# Shaping a nanobody against a clostridial toxin

The target, a Clostridia toxin or possibly one domain of it: MAWICDEDEVKDFLRRLHSILKSGDEKTTLVIVKENRPGDKTSKFMRQYNITSRIIYEELLKLDITNYSYTDYDDNPRYNGETVWIFGQIFEDIEVYIKLKIRDGRRTVVCLSFHEAEYDLDYPYL

The starting nanobody: DVQLQASGGGSVQAGGSLRLSCVASQNISGIQLLGWYRQVPGSQRERVALIFKGKIAYAGSVEGRFTISRDNAKNSIYLQMNNLKPEDSAVYYCRAQDGRSYWGQGTQVTVSS

A model of the two together, with the target as the first chain:
């Protein structure tokens, strides 16, 4: 069940996110989850708009609290109880739905979704 | 609270044009998120066009045919819809977010073949 973290919690997440990303580059700090199926929205979006991991990396560095939408639990049973963070951003005239988590033990950012937002996103701190 | 009044809907033949208007009850110059959405009965409301922090986004299905704009002096948001297709038939809702989202009452667009 999705919820809204308070401002300080979102700022803390963003500081951690940016600190990890700035500690290296897209090859060392960012994992983009792609399912090996035609229906994977992130892979389709990346192919359609020629989006690379470097581009996603750069877009994630631009996120601030005004991009935050909501927080939820990871729906993958393997990662039960882990939190995921949803943001929105305009990229190339498209509102992009971005779903992220941080792997503390590996100091990496995991991008679970980066694709067109088809429905309304709320931005509580905008 | 922002109250939004949508208008400009109607019936038009495919290939035609319509201009939707949405008038806000208060000054919109500081509002960072404005948009147009549409809904067909039985489906979720979908994004058509959005102004977000000065950047504009469109749904792929309307890109090149629809144009969102704002007129801060008139407290208004517009959607110019050109080259309309039957698939564009829906109730169109304007949106403004100021802390929370506020929605217009909707205006019906019907495009006949």
């Amino acid at each position: 069940m999705a919820w809204i973290c308070d401002e300080d919690e979102v700022k803390d997440f963003l500081r951690r996110l940016h600190s990890i990303l700035k500690s290296g580059d897209e090859k060392t700090t960012l994992v983009i989850v792609k399912e090996n199926r035609p229906g994977d929205k992130t892979s389709k979006f990346m192919r359609q708009y020629n989006i690379t991991s470097r581009i996603i990396y750069e877009e994630l560095l631009k996120l601030d609290i005004t991009n935050y939408s909501y927080t939820d639990y990871d729906d993958n049973p393997r990662y039960n109880g882990e939190t995921v963070w949803i943001f929105g951003q305009i990229f190339e005239d498209i509102e992009v739905y971005i779903k992220l988590k941080i792997r503390d033990g590996r100091r990496t950012v995991v991008c679970l979704s980066f694709h067109e937002a088809e429905y309304d996103l709320d931005y509580p701190y905008l | 609270d922002v109250q939004l009044q949508a208008s400009g809907g109607g019936s038009v033949q495919a290939g035609g044009s319509l201009r939707l208007s949405c008038v806000a009850s208060q000054n919109i110059s500081g509002i960072q998120l404005l948009g147009w959405y549409r809904q067909v009965p039985g489906s979720q409301r979908e994004r058509v066009a959005l102004i977000f922090k000065g950047k504009i986004a469109y749904a792929g299905s309307v890109e090149g045919r629809f144009t969102i704009s704002r007129d801060n002096a008139k407290n208004s948001i517009y959607l110019q819809m050109n080259n309309l297709k039957p698939e564009d038939s829906a109730v169109y809702y304007c949106r403004a977010q100021d802390g929370r989202s506020y929605w217009g009452q909707g205006t019906q667009v019907t495009v006949s073949s």

The site on the toxin was rich in acidic residues. Its strands supplied Ile90, Ile94, Glu95 and Glu116, with Asp93 in a connecting loop. A long loop ran from Ala117 through Asp120, Asp122 and Tyr123 to Leu126, while Asp64 and the helical Thr66 and Asn67 formed another edge.

Each step made two substitutions in the current lead, the best nanobody so far, and was judged against it. Numbering is sequential along each chain, not an antibody scheme. All structures and binding effects here are model predictions, and experiments might show something different.

## CDR2 and the surface around Ile90

The first step combined F52W and A57G in CDR2. Phe52 had rested against the toxin's Ile90, Tyr123 and Leu126, and Ala57 against its Asp93, Ile94 and Glu95. The result was a predicted loss. Trp52 kept only Ile90, Gly57 just grazed Asp93, and the framework let go of the toxin's Tyr119 and Asp120. Removing alanine's methyl group may have unsettled the fit, though neither substitution was tested alone.

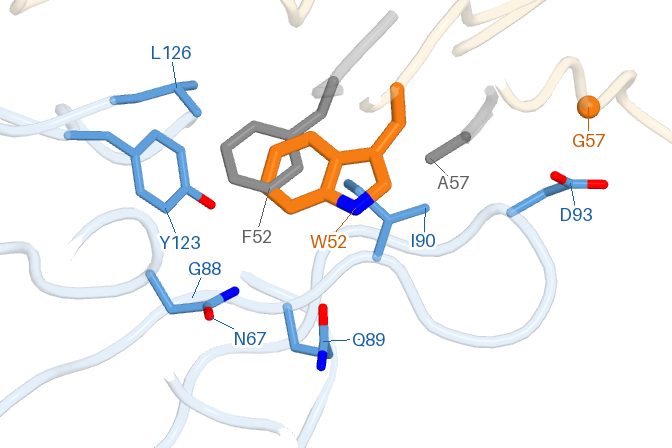
F52W and A57G near the toxin's Ile90, Asp93, Tyr123 and Leu126, with old side chains gray, new ones orange and toxin residues blue. These views use one predicted model apiece and draw its polar contacts as dashes; the text counts only contacts that most of the models share.

Next came A57Y, at the alanine facing the toxin's Ile94 and Glu95, and S101I, at a CDR3 serine hydrogen-bonded to its Asp122. This pair was expected to hurt badly, and no reliable binding arrangement emerged. Tyrosine may have been too bulky for alanine's space, and isoleucine has no hydroxyl to offer an aspartate.

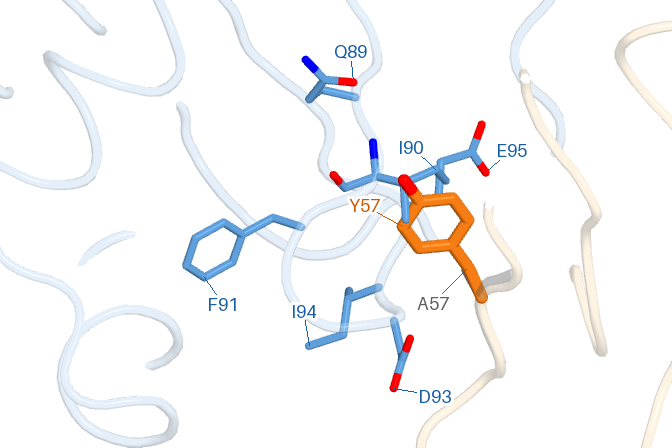
A57Y laid onto the earlier pose, beside the toxin's Ile90, Asp93, Ile94 and Glu95.

Step three paired F52W with I56F, whose isoleucine had only brushed the toxin's Ile90 and Asp93. It brought a predicted gain and became the current lead. Trp52 held all of phenylalanine's partners and also reached the toxin's Asn67, while Phe56 stayed peripheral. The larger ring plausibly covered this hydrophobic patch better, which cast suspicion on A57G in the first step.

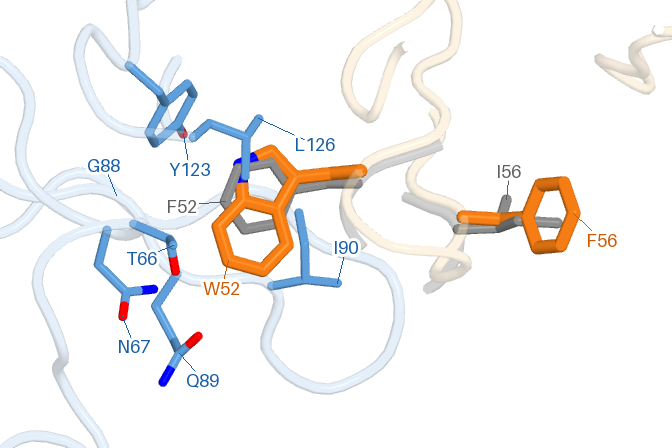
F52W and I56F with the toxin's Asn67, Ile90, Tyr123 and Leu126.

## CDR3 and the loop around Asp122

Q32V and Q97S followed. Gln32 in CDR1 had touched the toxin's Leu126, while Gln97 in CDR3 lay against its Tyr123 and hydrogen-bonded to that residue's backbone. A large predicted loss resulted, with no dependable model of the complex. Serine was probably too short to do both of Gln97's jobs, although valine may have contributed.

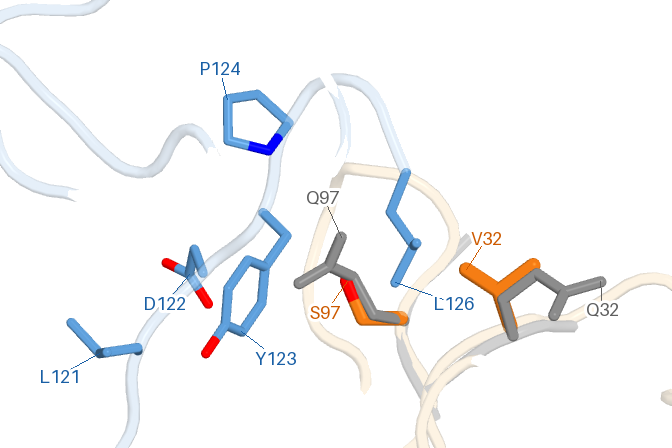
Q97S and Q32V laid onto the earlier pose, near the toxin's Tyr123 and Leu126.

F56Q changed the ring skimming the toxin's Ile90 and Asp93, and S101Y replaced the serine bonded to its Asp122. Together they were expected to hurt considerably. Gln56 remained marginal, Tyr101 found no lasting partner, and the nanobody's Arg47 lost its links to the toxin's Glu116 and Glu118. Tyrosine's hydroxyl likely sat too far out to substitute for serine's.

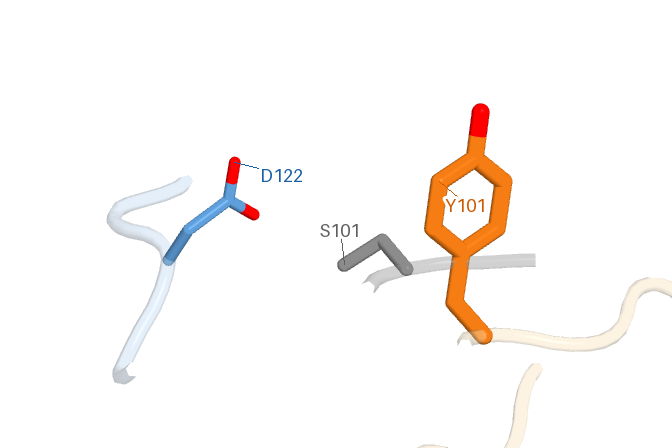
S101Y beside the toxin's Asp122.

Step six joined G99T, at a CDR3 glycine with no stable toxin contact, to S101I at the serine facing the toxin's Asp122. The predicted loss was severe, and the nanobody could not be placed with confidence. Every replacement of Ser101 had removed a small hydrogen-bond donor, a plausible common cause, though threonine might also have restricted the loop.

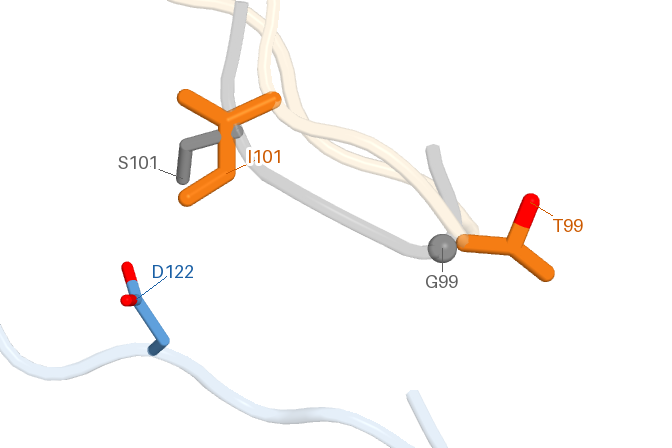
S101I and G99T near the toxin's Asp122.

## CDR2 along the Asp93 edge

K55T shortened a lysine that leaned on the toxin's Ile90, and A57G trimmed the alanine against its Ile94 and Glu95. The combination was expected to hurt. Thr55 made no consistent contact, and Gly57 merely skimmed Asp93. As in the first step, the framework released the toxin's Tyr119 and Asp120, suggesting that the shared glycine caused this rearrangement.

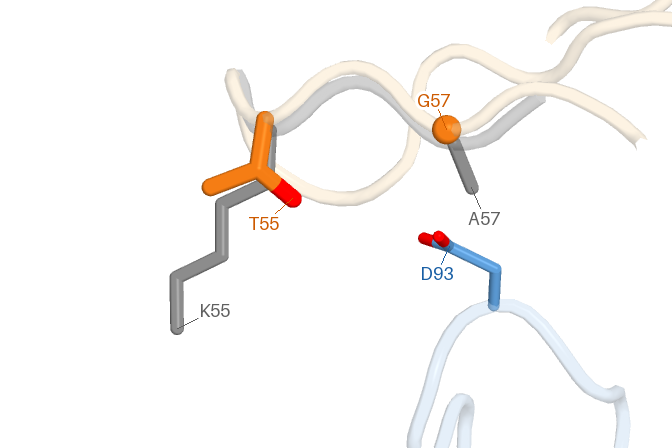
A57G and K55T near the toxin's Asp93, with the old binder laid onto the new pose.

Then came Y58S and A59F. Tyr58 had shared a backbone-to-backbone hydrogen bond with the toxin's Asp93, and Ala59 had lightly touched its Glu116. A large predicted loss followed. Phe59 settled against the toxin's Asp93 and Ile94, but the backbone bond vanished, as did the one between the nanobody's Arg47 and the toxin's Glu118. The new ring may have found room by displacing its neighbours.

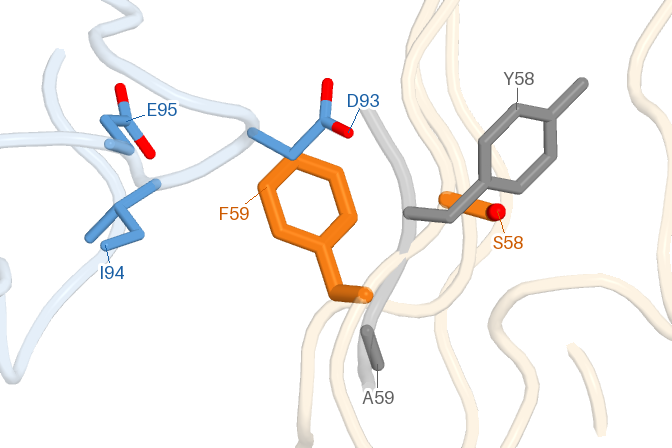
A59F and Y58S by the toxin's Asp93, Ile94 and Glu95, with the old binder laid onto the new pose.

K55L and A57R revisited the lysine on the toxin's Ile90 and the alanine on its Ile94 and Glu95. They were expected to hurt substantially. Leu55 still met Ile90, and Arg57 formed a salt bridge with Glu95, but the nanobody bound in a different orientation. Arginine's charge suited this acidic surface, while its size apparently did not suit the original fit.

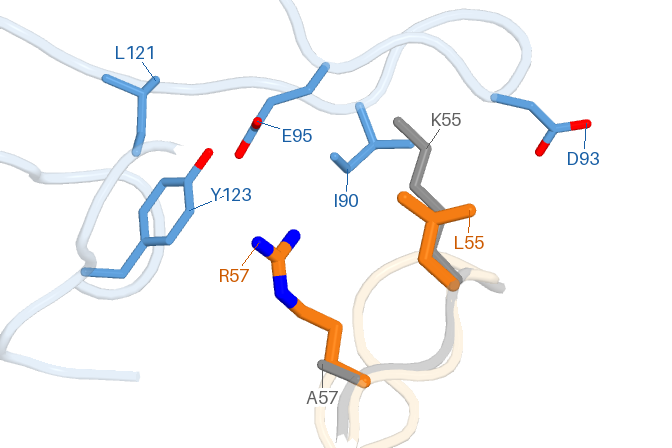
A57R and K55L near the toxin's Ile90 and Glu95, with the old binder laid onto the new pose.

## The side chains around Tyr123

Step ten made W52Y and K53R. Trp52 had covered the toxin's Asn67, Ile90, Tyr123 and Leu126, while Lys53 hydrogen-bonded to its Thr66 and touched Leu126. The outcome was a large predicted loss. Yet Tyr52 kept the hydrophobic partners and hydrogen-bonded to Asn67 and the Thr66 backbone, and Arg53 added a salt bridge to the toxin's Asp64. These contacts did not explain the result.

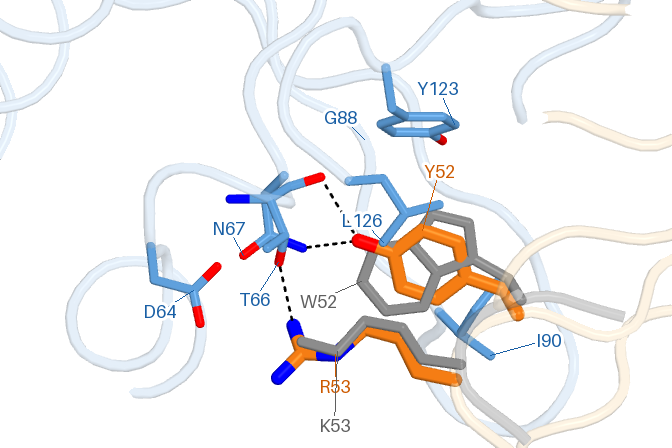
W52Y and K53R among the toxin's Asp64, Thr66, Asn67, Ile90, Tyr123 and Leu126.

A57G, again at the alanine facing the toxin's Ile94 and Glu95, was next paired with R95W. The nanobody's Arg95 had formed a salt bridge with the toxin's Asp122 and a hydrogen bond to its Leu121 backbone. This step was expected to hurt heavily. The nanobody shifted, Trp95 held nothing steadily, and Gly57 only grazed the toxin. The loss exceeded those of earlier Gly57 variants, suggesting that the acidic loop needed its positive partner.

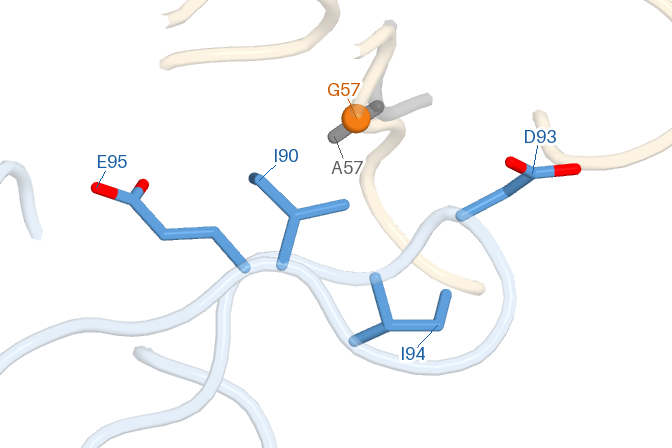
A57G near the toxin's Ile90, Asp93, Ile94 and Glu95.

L33R and L50M replaced two leucines, Leu33 against the toxin's Tyr123 and Leu50 against its Glu95. The predicted loss was steep, leaving no trustworthy binding arrangement. A long, charged side chain may have fitted poorly in Leu33's place, but methionine's part could not be separated out.

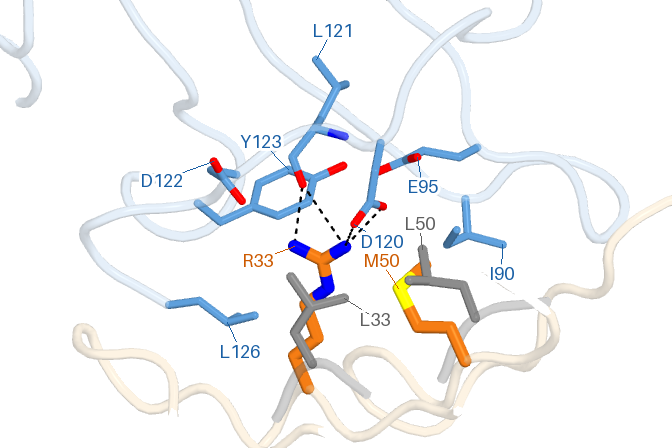
L33R and L50M near the toxin's Glu95, Asp122 and Tyr123.

A57I enlarged the alanine beside the toxin's Ile94 and Glu95, while Q97V replaced the glutamine holding its Tyr123. The pair was expected to hurt. The nanobody docked differently, with Val97 against the toxin's Thr66 and Ile57 lacking a stable partner. Valine's side chain cannot hydrogen-bond, and isoleucine may have crowded position 57.

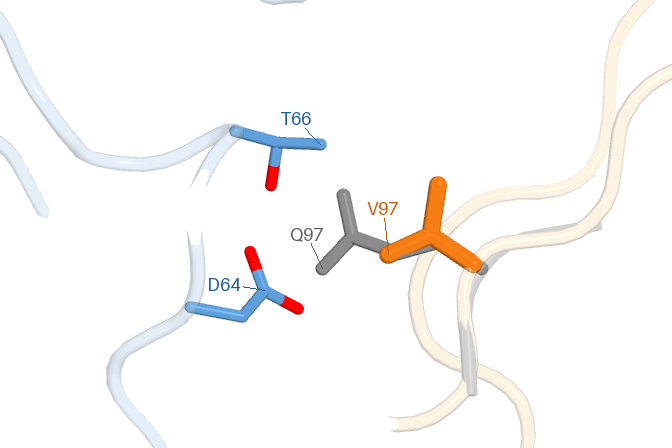
Q97V near the toxin's Asp64 and Thr66, with the old binder laid onto the new pose.

## CDR1 and CDR2, from Leu126 to Asp93

Step fourteen combined Q32L, at the glutamine touching the toxin's Leu126, with Y58R, at the tyrosine whose backbone bonded to its Asp93. It gave a predicted gain, and both substitutions entered the current lead. Leu32 and Arg58 preserved those same contacts. Leucine probably made a better hydrophobic partner, and arginine put positive charge near an aspartate, but either could have supplied the benefit.

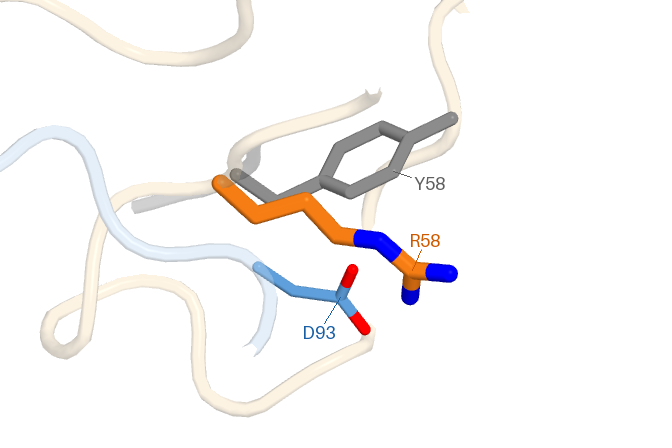
Y58R beside the toxin's Asp93.

L32V then shortened the leucine on the toxin's Leu126, and F56Y added a hydroxyl to the ring skirting its Ile90 and Asp93. This was a predicted loss, although both residues kept their partners. The contacts offered no clear explanation, but valine may have covered Leu126 less fully.

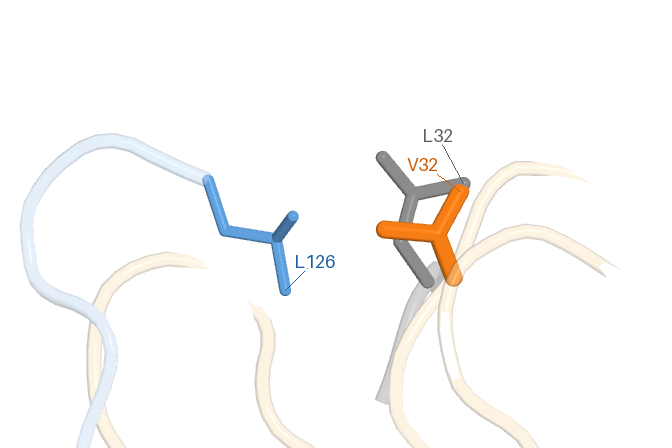
L32V beside the toxin's Leu126.

W52N changed the tryptophan spanning the toxin's Asn67, Ile90, Tyr123 and Leu126, and R58K the arginine backbone-bonded to its Asp93. They were expected to hurt greatly, and no convincing complex was modelled. Since lysine kept the positive charge, the likelier cause was swapping a broad ring for a small polar side chain.

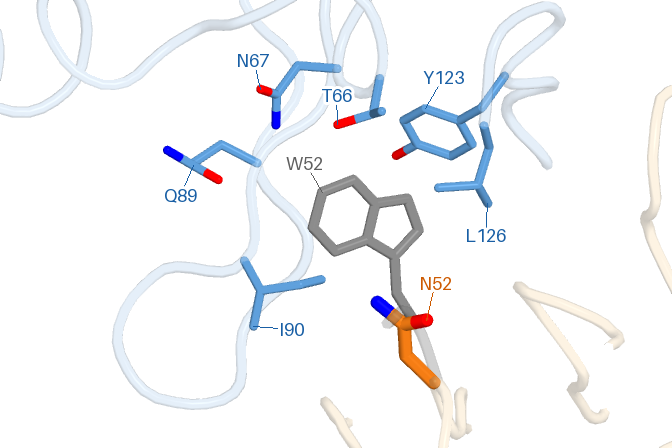
W52N laid onto the earlier pose, among the toxin's Asn67, Ile90, Tyr123 and Leu126.

G54D, at a glycine with no regular toxin contact, was tried with F56Y, at the ring skirting the toxin's Ile90 and Asp93. This combination was expected to help and became the current lead. Asp54 found no steady partner and Tyr56 stayed marginal, but neighbouring Lys53 now also rested against the toxin's Thr66. An indirect effect on CDR2's shape was possible. The result also made L32V the likelier source of the loss two steps earlier.

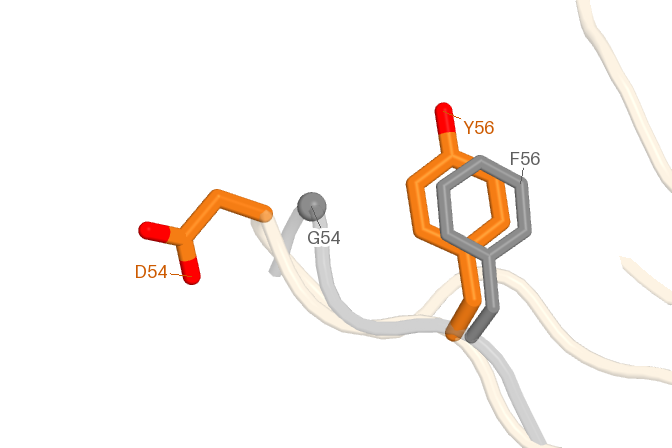
F56Y and G54D, with no toxin residue close enough to be drawn.

Y56N and A59M altered two lightly engaged residues, Tyr56 near the toxin's Ile90 and Asp93, and Ala59 near its Glu116. A large predicted loss resulted. Both new residues only brushed Asp93 as the nanobody shifted, breaking the backbone bond between its Arg47 and the toxin's Glu118. A59F had accompanied the same break, hinting that position 59 had little room.

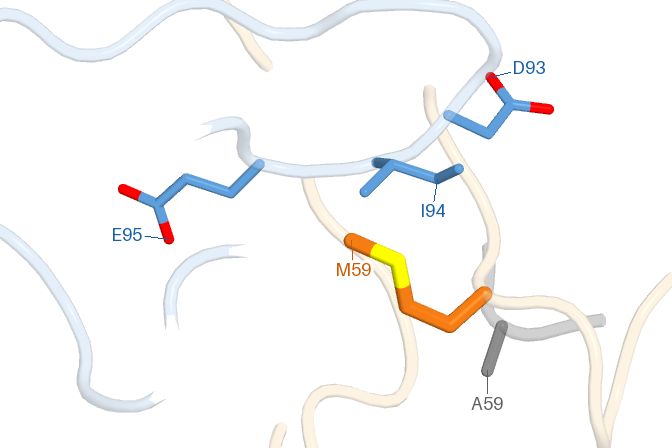
A59M near the toxin's Asp93, Ile94 and Glu95, with the old binder laid onto the new pose.

## The assembled interface

The best design came from step seventeen and carried Q32L, F52W, G54D, I56Y and Y58R. It showed a large predicted gain over the start, and its confidently modelled interface included a salt bridge from Arg58 to the toxin's Asp93.

Its sequence: DVQLQASGGGSVQAGGSLRLSCVASQNISGILLLGWYRQVPGSQRERVALIWKDKYARAGSVEGRFTISRDNAKNSIYLQMNNLKPEDSAVYYCRAQDGRSYWGQGTQVTVSS

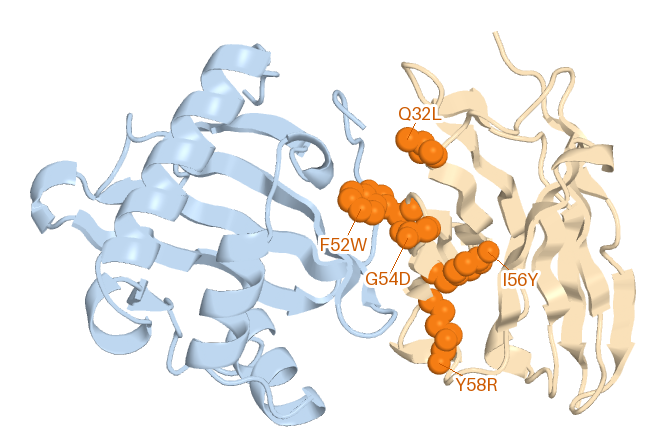
The whole final complex, with the toxin pale blue, the nanobody pale orange and side chains that differ from the start as orange spheres.

## What this toxin wants from a binder

Because substitutions came in pairs, these preferences are inferences. The predictions favor hydrophobic cover for the toxin's Ile90, Tyr123 and Leu126, with tryptophan at nanobody position 52 and leucines at 32 and 33. They favor keeping Lys53 by the toxin's Thr66 and Lys55 by its Ile90, along with a ring at 56, paired with Asp54 when that ring is tyrosine.

For the acidic surface, they favor well-placed arginines: Arg58 by the toxin's Asp93, Arg95 by its Asp122, and the untested framework Arg47 by its Glu95 and Glu116. The toxin's long loop also appears to want Gln97 at Tyr123 and the small Ser101 at Asp122, supported by the nanobody's Tyr37 and Trp103 against Asp120.

The predictions disfavor replacing Ala57 with anything larger or smaller, adding bulk at 59, shrinking position 52, or removing CDR3's hydrogen-bond donors. Above all, they favor preserving the existing fit, since a new salt bridge or hydrogen bond was no guarantee of a predicted gain.